# Lecture Notes: A Nanobody Interface on GrlR

The target is GrlR, the negative regulator of a type III secretion system, possibly shown here as a single domain: MKSGLYRVHFQTPLGSGSGVVFASNGRLWGGDAGMYYVGTYSEEGNNLTADISIDRHTSNAGVTSVFGADQVTIKINGQVDGDNVKASGTSPQAPGITFSAVMSFISE

The starting design is a nanobody, numbered sequentially along the chain shown: QVQLQESGGGLVQAGGSLRLSCVASGRITDNTVMVWFRQAPGKERKFVAAIYREKTYYAESVKGRFTISRDNAKNTVHLQMNSLKPEDTAVYYCHSRNRLTKLGYWGKGTQVTVSS

A model of the two together, with the target as the first chain:
């Protein structure tokens, strides 16, 4: 996948959200209005795997995450297709919740 | 603002059944997801089941044994728990989340204890 900034749109049964991710050299950083993401990724061909930690950076009274928790880890499997990535994942904090996301390249 | 009250917990032998209820004091709208979570002592709170409109979702460990349903006339969501196992022992929490505003609310929980 190209190194740079991506828009991400993600969803679970609890709802959806959007954020940004910067991915470079097997590392990623990102966030949205309340949560930040940090992690690592590996590619083999067009197959992507990632391990992501998500934690709250800003408390907004009453606003909750799509996982129902403020600290989660996610294991991701995805497919890279040009400037786009489609991914799904699971979390031990939310077993049985299907997580899905799409990423679109914005800028270097 | 939503207040949630769980009920129906208790002690039951393995293989038995319980029915949990969660009554909302505010309105459950078409944009509201109703969710059951559970938390065993010293463990993180874990997803159990959710209902959004006509769609239901279950953790793999409870699929086929638990059924979530709702009664919009009574502002109530239920969790029918069958074939209970000792590992189902936990405090069960009702959670509501509005998918548009992202506002979520939690009940105080109800204890479920499954003896072997």
């Amino acid at each position: 996948m190209k190194s740079g900034l991506y828009r991400v749109h993600f969803q679970t049964p609890l709802g959806s959200g959007s954020g940004v991710v910067f991915a470079s050299n097997g590392r990623l950083w990102g966030g949205d209005a309340g949560m930040y993401y940090v992690g690592t990724y590996s590619e083999e061909g067009n197959n992507l795997t990632a391990d992501i930690s998500i934690d709250r950076h800003t408390s907004n009274a009453g606003v909750t995450s799509v996982f129902g928790a403020d600290q989660v880890t996610i294991k991701i499997n995805g497919q890279v297709d040009g400037d786009n990535v489609k991914a799904s994942g699971t979390s031990p904090q939310a077993p049985g919740i299907t997580f899905s996301a799409v990423m679109s390249f914005i800028s270097e | 603002q939503v207040q949630l009250q769980e009920s129906g917990g208790g002690l039951v032998q393995a293989g038995g059944s319980l029915r949990l209820s969660c009554v909302a004091s505010g309105r459950i709208t078409d944009n509201t997801v109703m969710v059951w979570f559970r938390q065993a002592p010293g463990k993180e709170r874990k997803f159990v089941a959710a209902i959004y409109r006509e769609k239901t979702y279950y953790a793999e460990s409870v699929k086929g044994r638990f059924t979530i349903s709702r009664d919009n006339a009574k502002n109530t969501v239920h969790l029918q728990m069958n074939s209970l196992k000792p590992e189902d022992t936990a405090v069960y929490y009702c959670h509501s989340r509005n998918r548009l505003t992202k506002l979520g609310y939690w009940g105080k929980g109800t204890q479920v204890t499954v003896s072997s």

The structures and the effects on binding described here are all computed from models, and none has been tested at the bench.

## The third loop: positions 102 and 100

The first candidate carries Lys102Leu. Position 102 lies in CDR3, the binder's third variable loop. Lys102 makes a backbone-to-backbone hydrogen bond with the target's Thr64, and its long charged side chain has no listed contact of its own. The modeled complex suggests that Lys102Leu, versus the starting design, tightens binding to the target. Leu102 gives up the Thr64 bond but rests against the target's Gly15, Ser65 and Val66, while the backbone of the binder's Arg99 now pairs with that of Ser16. A likely reason is that a nonpolar side chain suits a surface that includes Val66 better than a charged one does. Leu102 becomes part of the working design.

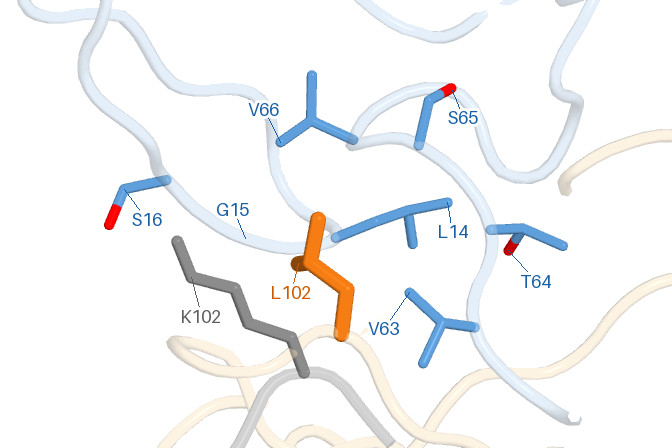
Close-up of Lys102Leu, with the old side chain in gray, the new one in orange and the target's residues, among them Gly15, Ser65 and Val66, in blue. Throughout, dashed lines are the polar contacts of just the one model drawn; the text follows the consensus of the predictions, so the two can differ.

Two positions back in the same loop, the next candidate makes the replacement Leu100Tyr. Leu100 has only a marginal contact with the target's Ser16. If Leu100Tyr is applied to the binder, binding is predicted to go down, and by a large margin. Tyr100 does gain a hydrogen bond from its own backbone to Ser16. Around it, though, contacts shift: Leu102 leaves Ser65 and Val66 for Phe10 and Gly17, and the binder's Phe47 loses Gly96 while Phe37 reaches Gly68. The larger aromatic side chain may disturb its neighbors, though the contacts alone do not account for so large a drop. The working design keeps Leu100.

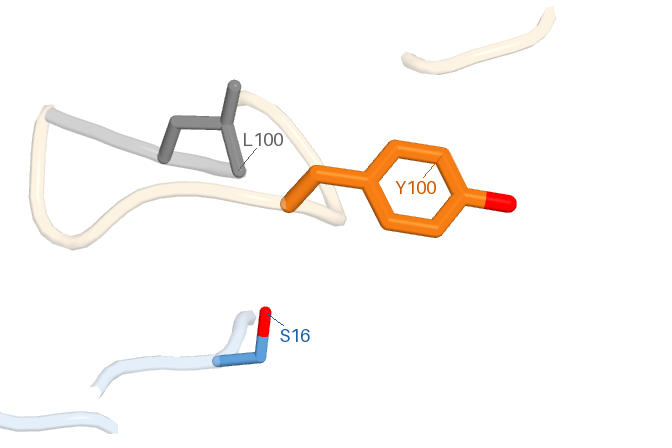
Close-up of Leu100Tyr beside the target's Ser16.

## The second loop, with positions 104 and 102

This candidate pairs Tyr57Met with Gly104Thr. Tyr57, in CDR2, the second variable loop, lies against the target's Pro13. Gly104, in CDR3, forms a backbone-to-backbone hydrogen bond with Gly62. Mutant Tyr57Met and Gly104Thr; predicted target binding strongly diminished. The model finds no reliable placement for this variant, so no new contacts can be described. One possibility is that threonine, which has a side chain where glycine has none, is too bulky for the close approach to Gly62. The two replacements came together, however, and neither can be blamed alone. Both are dropped.

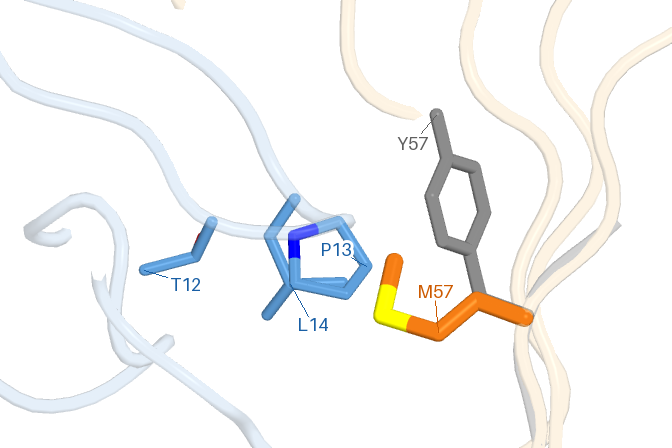
Close-up of Tyr57Met, laid onto the earlier design's pose, near the target's Thr12, Pro13 and Leu14.

Another pair follows: Tyr58Ser in CDR2 and Leu102Phe in CDR3. Tyr58 has a slight contact with the target's Gly96, whereas Leu102 rests on Gly15, Ser65 and Val66. Tyr58Ser with Leu102Phe vs. the working design: much weaker, by prediction. Again the modeled binder has no dependable position on the target. Phenylalanine is nonpolar like leucine but larger and rigid, so size may be the difficulty at position 102. From this candidate alone, the loss of the Tyr58 ring is an equally open explanation. The working design stays as it was.

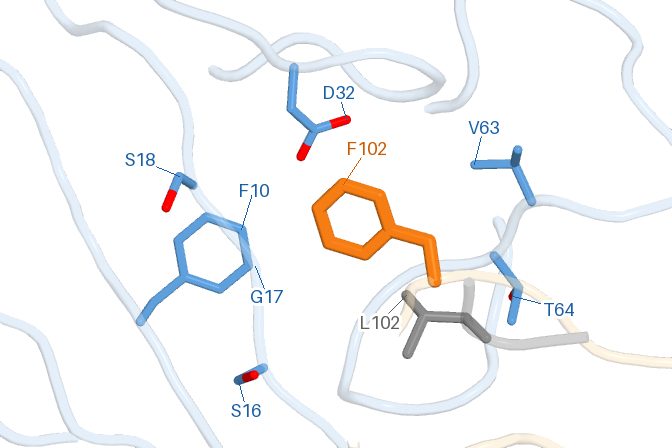
Close-up of Leu102Phe, with the target's Phe10, Ser16, Gly17 and Val63 among the residues drawn.

## Position 102 and the first loop

Next comes Leu102Met, a single replacement of one nonpolar side chain by another of similar size. As before, Leu102 starts out against Gly15, Ser65 and Val66. The modeled complex suggests that Leu102Met, versus the working design, loosens binding to the target. Met102 still reaches Gly15 and Val66 but exchanges Ser65 for Ser16. Elsewhere, the side chain of Arg99 gains a hydrogen bond to the backbone of Thr12, and Phe47 loses Gly96. These changes nearly balance, and they do not clearly explain the result. Perhaps the shape of leucine matters here as well as its nonpolar character. Leu102 is retained.

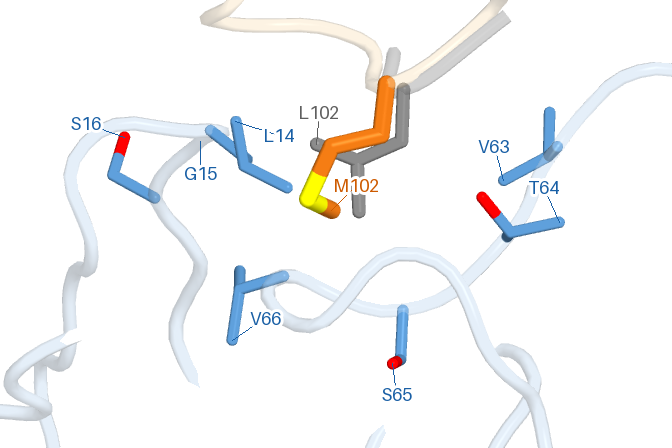
Close-up of Leu102Met among the target's Gly15, Ser16, Ser65 and Val66.

The following candidate combines Val35Tyr with Leu102Val. Val35 belongs to CDR1, the first variable loop, and lies against the target's Leu14; Leu102 has the contacts just described. If Val35Tyr and Leu102Val are applied to the binder together, binding is predicted to go down steeply. No trustworthy pose emerges, so there are no new contacts to compare. Tyrosine is far larger than valine and may not fit beside Leu14, while valine at 102 is shorter than leucine and may not fill the same space. Either change could be responsible, or both. Neither is kept.

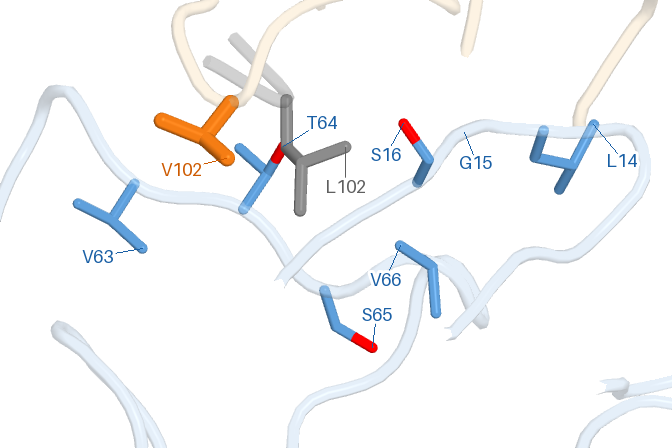
Close-up of Leu102Val, with the target's Gly15, Ser65 and Val66 among the residues drawn.

## Positions 57 and 103

Tyr57Ser returns to CDR2, this time as a lone replacement. Tyr57 has one listed contact, with the target's Pro13. Mutant Tyr57Ser; predicted target binding enhanced. Ser57 still rests against Pro13, so the contact survives the loss of the large aromatic ring. The inference is that a small side chain is enough at this spot and that the bulk of tyrosine is not needed. The contact list shows no further gain that would explain the improvement. Ser57 joins Leu102 in the working design.

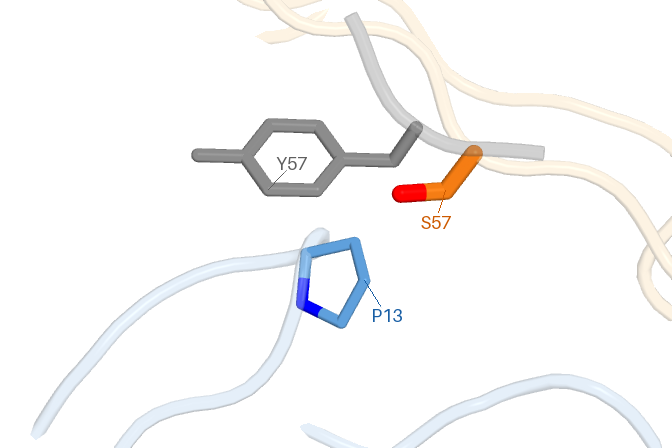
Close-up of Tyr57Ser at the target's Pro13.

The next candidate reverses that step with Ser57Tyr and adds Leu103Glu. Ser57 lies on Pro13, and Leu103, in CDR3, rests against the target's Gly62 and Val63. Ser57Tyr with Leu103Glu vs. the working design: weaker, by prediction. Tyr57 settles on Pro13 again, but Glu103 keeps only a faint contact with Gly62 and Val63. In addition, Phe47 loses Leu14 and Leu102 loses Ser65, while the side chain of Arg99 picks up a hydrogen bond to the backbone of Thr12. A negative charge is a poor match for nonpolar Val63, which may contribute. Still, tyrosine at 57 already ranked below serine on its own, so the cost of glutamate cannot be read off this pair. The working design is unchanged.

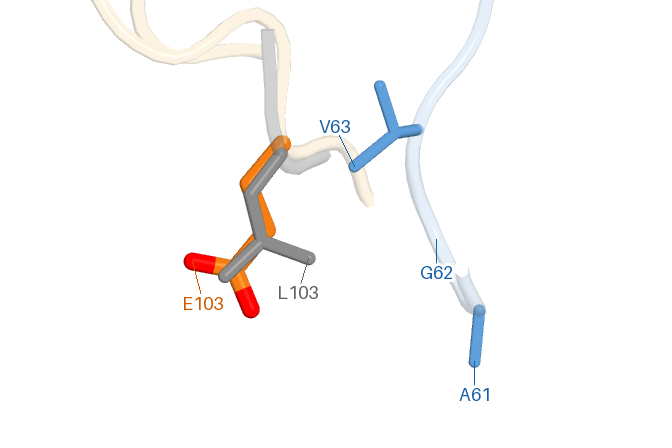
Close-up of Leu103Glu near the target's Ala61, Gly62 and Val63.

## Position 99, position 102 and the first loop

Arg99Tyr is a single replacement in CDR3. The backbone of Arg99 pairs with the backbone of the target's Ser16, and its side chain has no listed contact in the working design. The modeled complex suggests that Arg99Tyr, versus the working design, greatly loosens binding to the target. The variant has no well-defined pose, so the fate of the Ser16 bond is unknown. Exchanging a flexible charged chain for a rigid aromatic one may be hard for the loop to absorb in this setting, but the contacts offer no firm explanation. Arg99 stays.

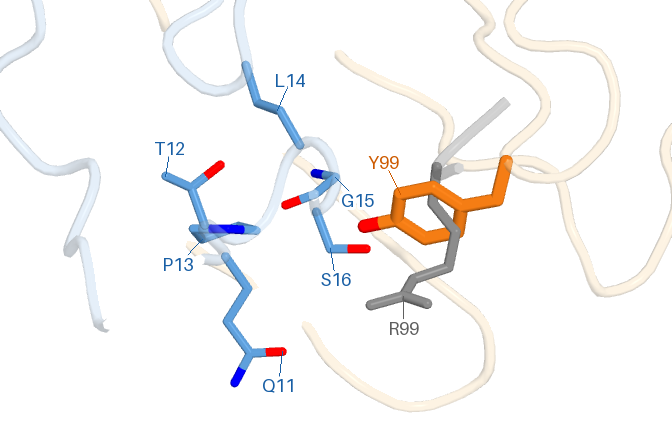
Close-up of Arg99Tyr, laid onto the earlier design's pose, near the target's Leu14, Gly15 and Ser16.

Leu102Phe now appears by itself, in a working design that has Ser57. Leu102 is in contact with Gly15, Ser65 and Val66. If Leu102Phe is applied to the binder, binding is predicted to go down sharply. As when it came with Tyr58Ser, the model cannot place the binder with any certainty. This candidate shows that phenylalanine at 102 is enough for a large predicted loss without any change at 58. Its greater bulk remains the simplest inference. Leu102 is kept.

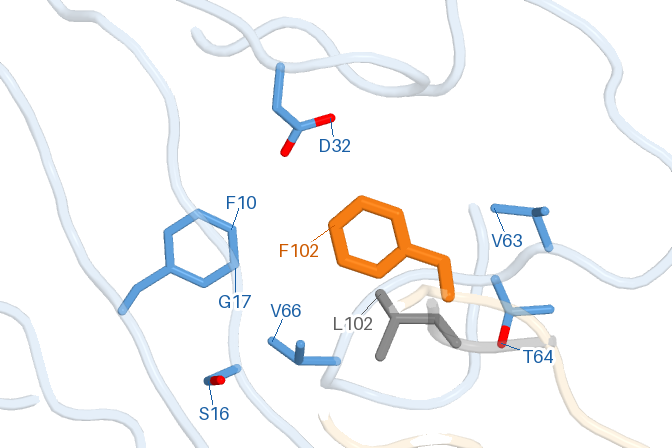
Close-up of Leu102Phe, with the target's Phe10, Ser16, Val63 and Val66 among the residues drawn.

In CDR1, the next candidate makes the replacement Val33Leu. Val33 rests against the target's Leu14. The new side chain is also nonpolar and only slightly larger. Mutant Val33Leu; predicted target binding severely diminished. No settled pose is available to show where Leu33 goes. Since polarity hardly changes, the added size is the likelier cause, which would mean that there is little spare room beside Leu14. Val33 remains in the working design.

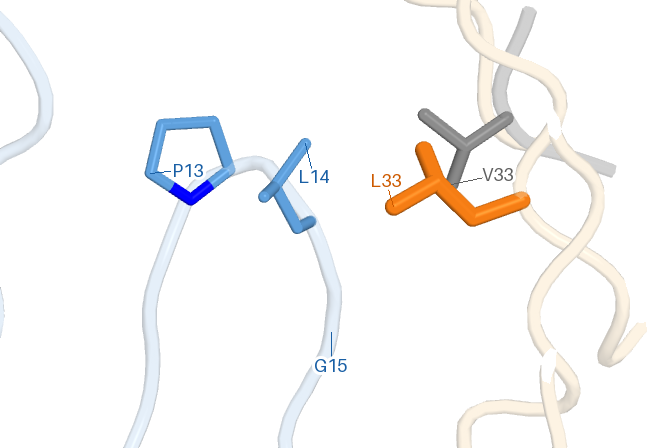
Close-up of Val33Leu near the target's Pro13, Leu14 and Gly15.

## The end of the third loop, and position 100

Two adjacent CDR3 residues change together in this candidate: Leu103Arg and Gly104Pro. Leu103 lies against Gly62 and Val63, and Gly104 holds its backbone-to-backbone hydrogen bond with Gly62. Leu103Arg with Gly104Pro vs. the working design: far weaker, by prediction. The model gives no clear arrangement at the target. Proline has no backbone N-H to offer and is much more rigid than glycine, while arginine brings a charge to a nonpolar contact. Both are plausible sources of trouble, and this pair does not separate them. The working design keeps Leu103 and Gly104.

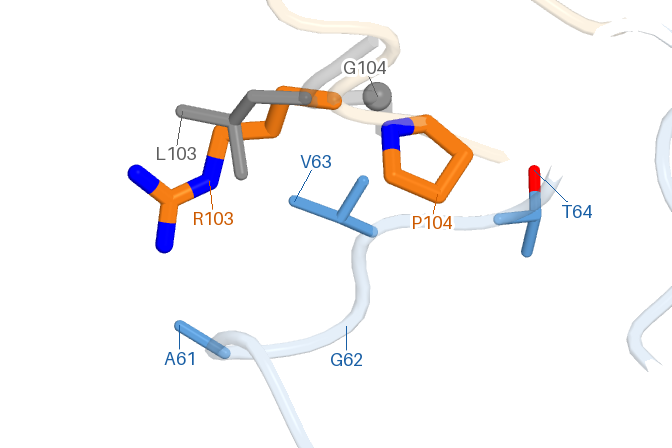
Close-up of Leu103Arg and Gly104Pro near the target's Ala61, Gly62, Val63 and Thr64.

Leu100Tyr is tried again, now alongside Ser57. Leu100 still has no more than a marginal contact with Ser16. The modeled complex suggests that Leu100Tyr, versus the working design, loosens binding to the target by a wide margin. This time the pose is too uncertain to list any contacts for Tyr100. The result matches the earlier attempt, made when position 57 was tyrosine, so the smaller residue at 57 does not rescue it. A larger aromatic ring may again be difficult to accommodate among these neighbors. Leu100 stays.

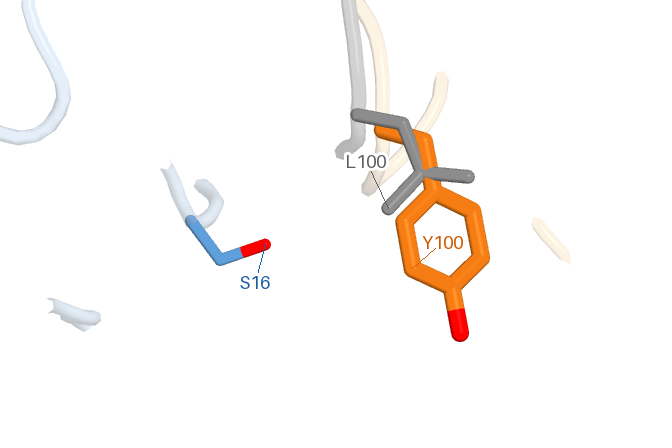
Close-up of Leu100Tyr, laid onto the earlier design's pose, beside the target's Ser16.

## The arginine at position 97

The next candidate makes the replacement Arg97Ser in CDR3. Arg97 is the best-connected residue of the working design: its side chain hydrogen-bonds to the backbone of the target's Leu14, Thr64 and Ser65, it makes a further hydrogen bond to Thr64, and it lies against Leu14. If Arg97Ser is applied to the binder, binding is predicted to go down by a large amount. The variant has no confident placement. Serine is polar but short and uncharged, so it probably cannot span the same set of partners. Arg97 is retained.

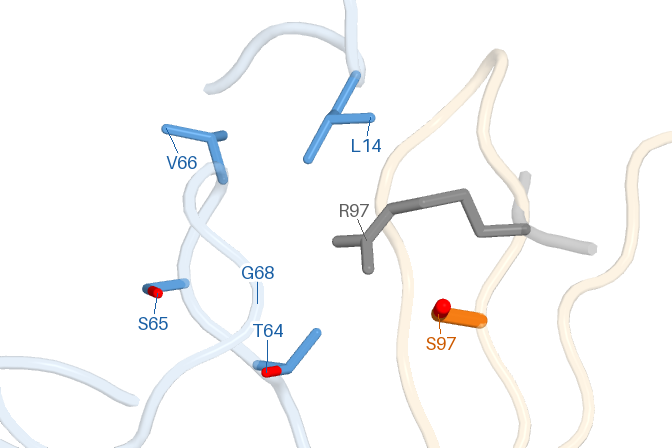
Close-up of Arg97Ser, with the target's Leu14, Thr64, Ser65 and Val66 among the residues drawn.

Arg97Gly and Leu103Gln come next as a pair. Arg97 has the hydrogen bonds just described, and Leu103 rests on Gly62 and Val63. Mutant Arg97Gly and Leu103Gln; predicted target binding drastically diminished. Once more the pose is unreliable. Glycine has no side chain with which to replace any of arginine's bonds. The serine variant suggests that losing Arg97 could be enough for a large drop, so the part played by glutamine at 103 remains unknown. Both original residues are kept.

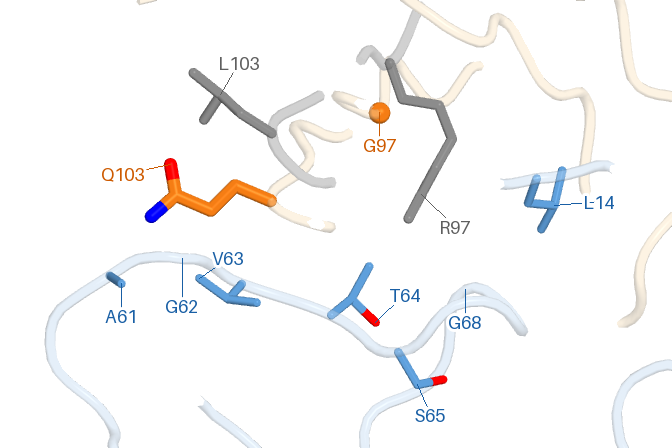
Close-up of Arg97Gly and Leu103Gln, with the target's Leu14, Gly62, Val63, Thr64 and Ser65 among the residues drawn.

## Positions 99 and 100 together, then 102

This candidate joins two replacements already seen separately: Arg99Tyr and Leu100Tyr. The backbone of Arg99 pairs with that of Ser16, and Leu100 touches Ser16 only slightly. Arg99Tyr with Leu100Tyr vs. the working design: stronger, by prediction. Tyr99 keeps the backbone pairing with Ser16 and now rests against Leu14, Gly15 and Ser16; Tyr100 has the same slight contact with Ser16 as Leu100 had. The aromatic ring at 99 probably provides useful nonpolar surface next to Leu14. Each replacement alone was predicted to be far worse in this same background, so the gain belongs to the pair. The contacts do not show why the two need each other. Both tyrosines enter the working design.

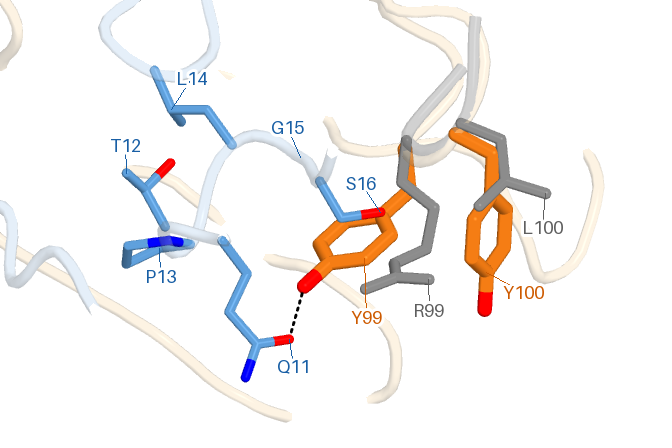
Close-up of Arg99Tyr and Leu100Tyr, with the target's Leu14, Gly15 and Ser16 among the residues drawn.

The next pair is Tyr99Phe and Leu102Gly. Tyr99 has the contacts just listed, and Leu102 rests on Gly15, Ser65 and Val66. The modeled complex suggests that Tyr99Phe with Leu102Gly, versus the working design, loosens binding to the target. Phe99 retains every listed contact of Tyr99, including the backbone pairing with Ser16, and adds Gln11. Gly102 forms a backbone-to-backbone hydrogen bond with Thr64 but has no side chain to cover Gly15, Ser65 and Val66. That lost nonpolar surface is a reasonable suspect, although the pair leaves the effect of phenylalanine unresolved. The working design keeps Tyr99 and Leu102.

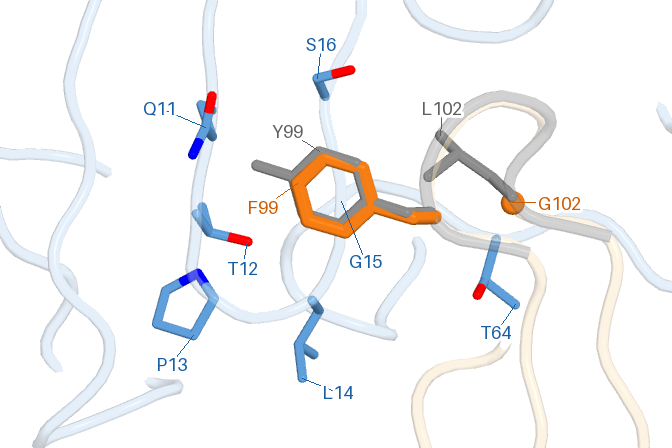
Close-up of Tyr99Phe and Leu102Gly, with the target's Gln11, Leu14, Ser16 and Thr64 among the residues drawn.

## Positions 57 and 102 revisited

Ser57Tyr and Leu102Lys together restore the starting residues at these two positions. Ser57 rests against Pro13, and Leu102 lies on Gly15, Ser65 and Val66. If Ser57Tyr and Leu102Lys are applied to the binder, binding is predicted to go down. Tyr57 still meets Pro13. Lys102 hydrogen-bonds through its side chain to the backbone of Ser16 and lies against Ser16 and Val66, but leaves Gly15 and Ser65. The new hydrogen bond evidently does not make up for the combined change, perhaps because a charged chain is costly to bury at a partly nonpolar site. Both original residues ranked lower in earlier single comparisons, but their shares cannot be separated here. Ser57 and Leu102 stay.

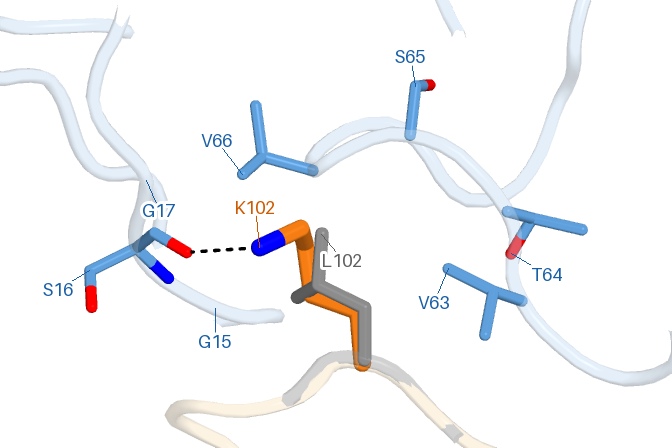
Close-up of Leu102Lys, with the target's Gly15, Ser16, Ser65 and Val66 among the residues drawn.

Ser57Gly then trims position 57 further. Ser57 has its single contact with Pro13. Mutant Ser57Gly; predicted target binding diminished. Gly57 has no lasting contact with the target. With no side chain, it probably cannot cover Pro13, and glycine may also make the loop more flexible. Ser57 is kept.

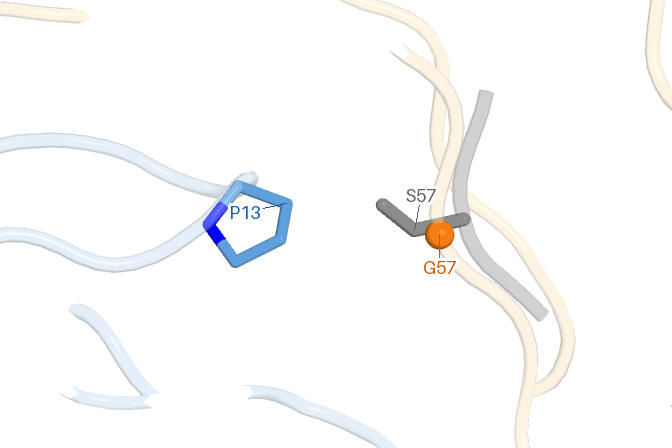
Close-up of Ser57Gly at the target's Pro13.

## The complete interface

The best design overall is the one with Lys102Leu, Tyr57Ser, Arg99Tyr and Leu100Tyr, predicted to bind far better than the starting design: QVQLQESGGGLVQAGGSLRLSCVASGRITDNTVMVWFRQAPGKERKFVAAIYREKTSYAESVKGRFTISRDNAKNTVHLQMNSLKPEDTAVYYCHSRNYYTLLGYWGKGTQVTVSS

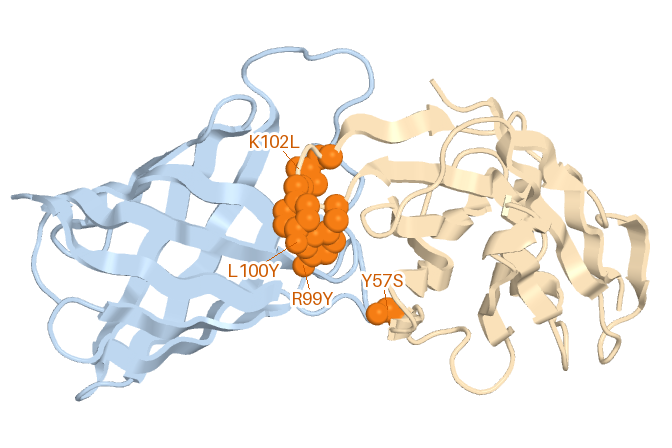
The whole final complex, with the target in pale blue, the binder in pale orange and the side chains that differ from the start as orange spheres.

## What this target wants from a binder

The predictions favor a binder whose CDR3 carries most of the interface, with smaller contributions from CDR1, CDR2 and the framework.

At 97, they favor arginine, whose side chain can hydrogen-bond to the target's Leu14, Thr64 and Ser65. Serine alone was predicted to be far worse, so short replacements are best avoided. At 102, they favor leucine against Gly15, Ser65 and Val66. Methionine, also nonpolar, ranked lower, and phenylalanine far lower, so shape and size seem to matter along with polarity. Lysine ranked below leucine at the outset. Valine and glycine were tried only with other changes.

Positions 99 and 100 are best treated as a unit. Two tyrosines are favored together, with Tyr99 covering Leu14, Gly15 and Ser16, yet either one alone was predicted to be harmful. Phenylalanine at 99 remains an open question.

At 103 and 104, the modeled interface uses leucine against Gly62 and Val63, and glycine for a backbone pairing with Gly62. Charged or polar residues at 103, and threonine or proline at 104, appeared only in candidates that lost ground. Each came with another change, so caution is wiser than a firm rule.

Around the edge, small side chains are favored. Valine at 33 fits against Leu14, where leucine was predicted to be far worse. Serine at 57 suits Pro13 better than either tyrosine or glycine: a side chain should be present, but it need not be large. The framework's Phe47, never varied here, adds nonpolar contact with Leu14 and Ile97.

The broader lesson is to match nonpolar patches with well-fitted nonpolar side chains, to preserve the arginine's hydrogen bonds, and to test neighboring loop residues together as well as singly.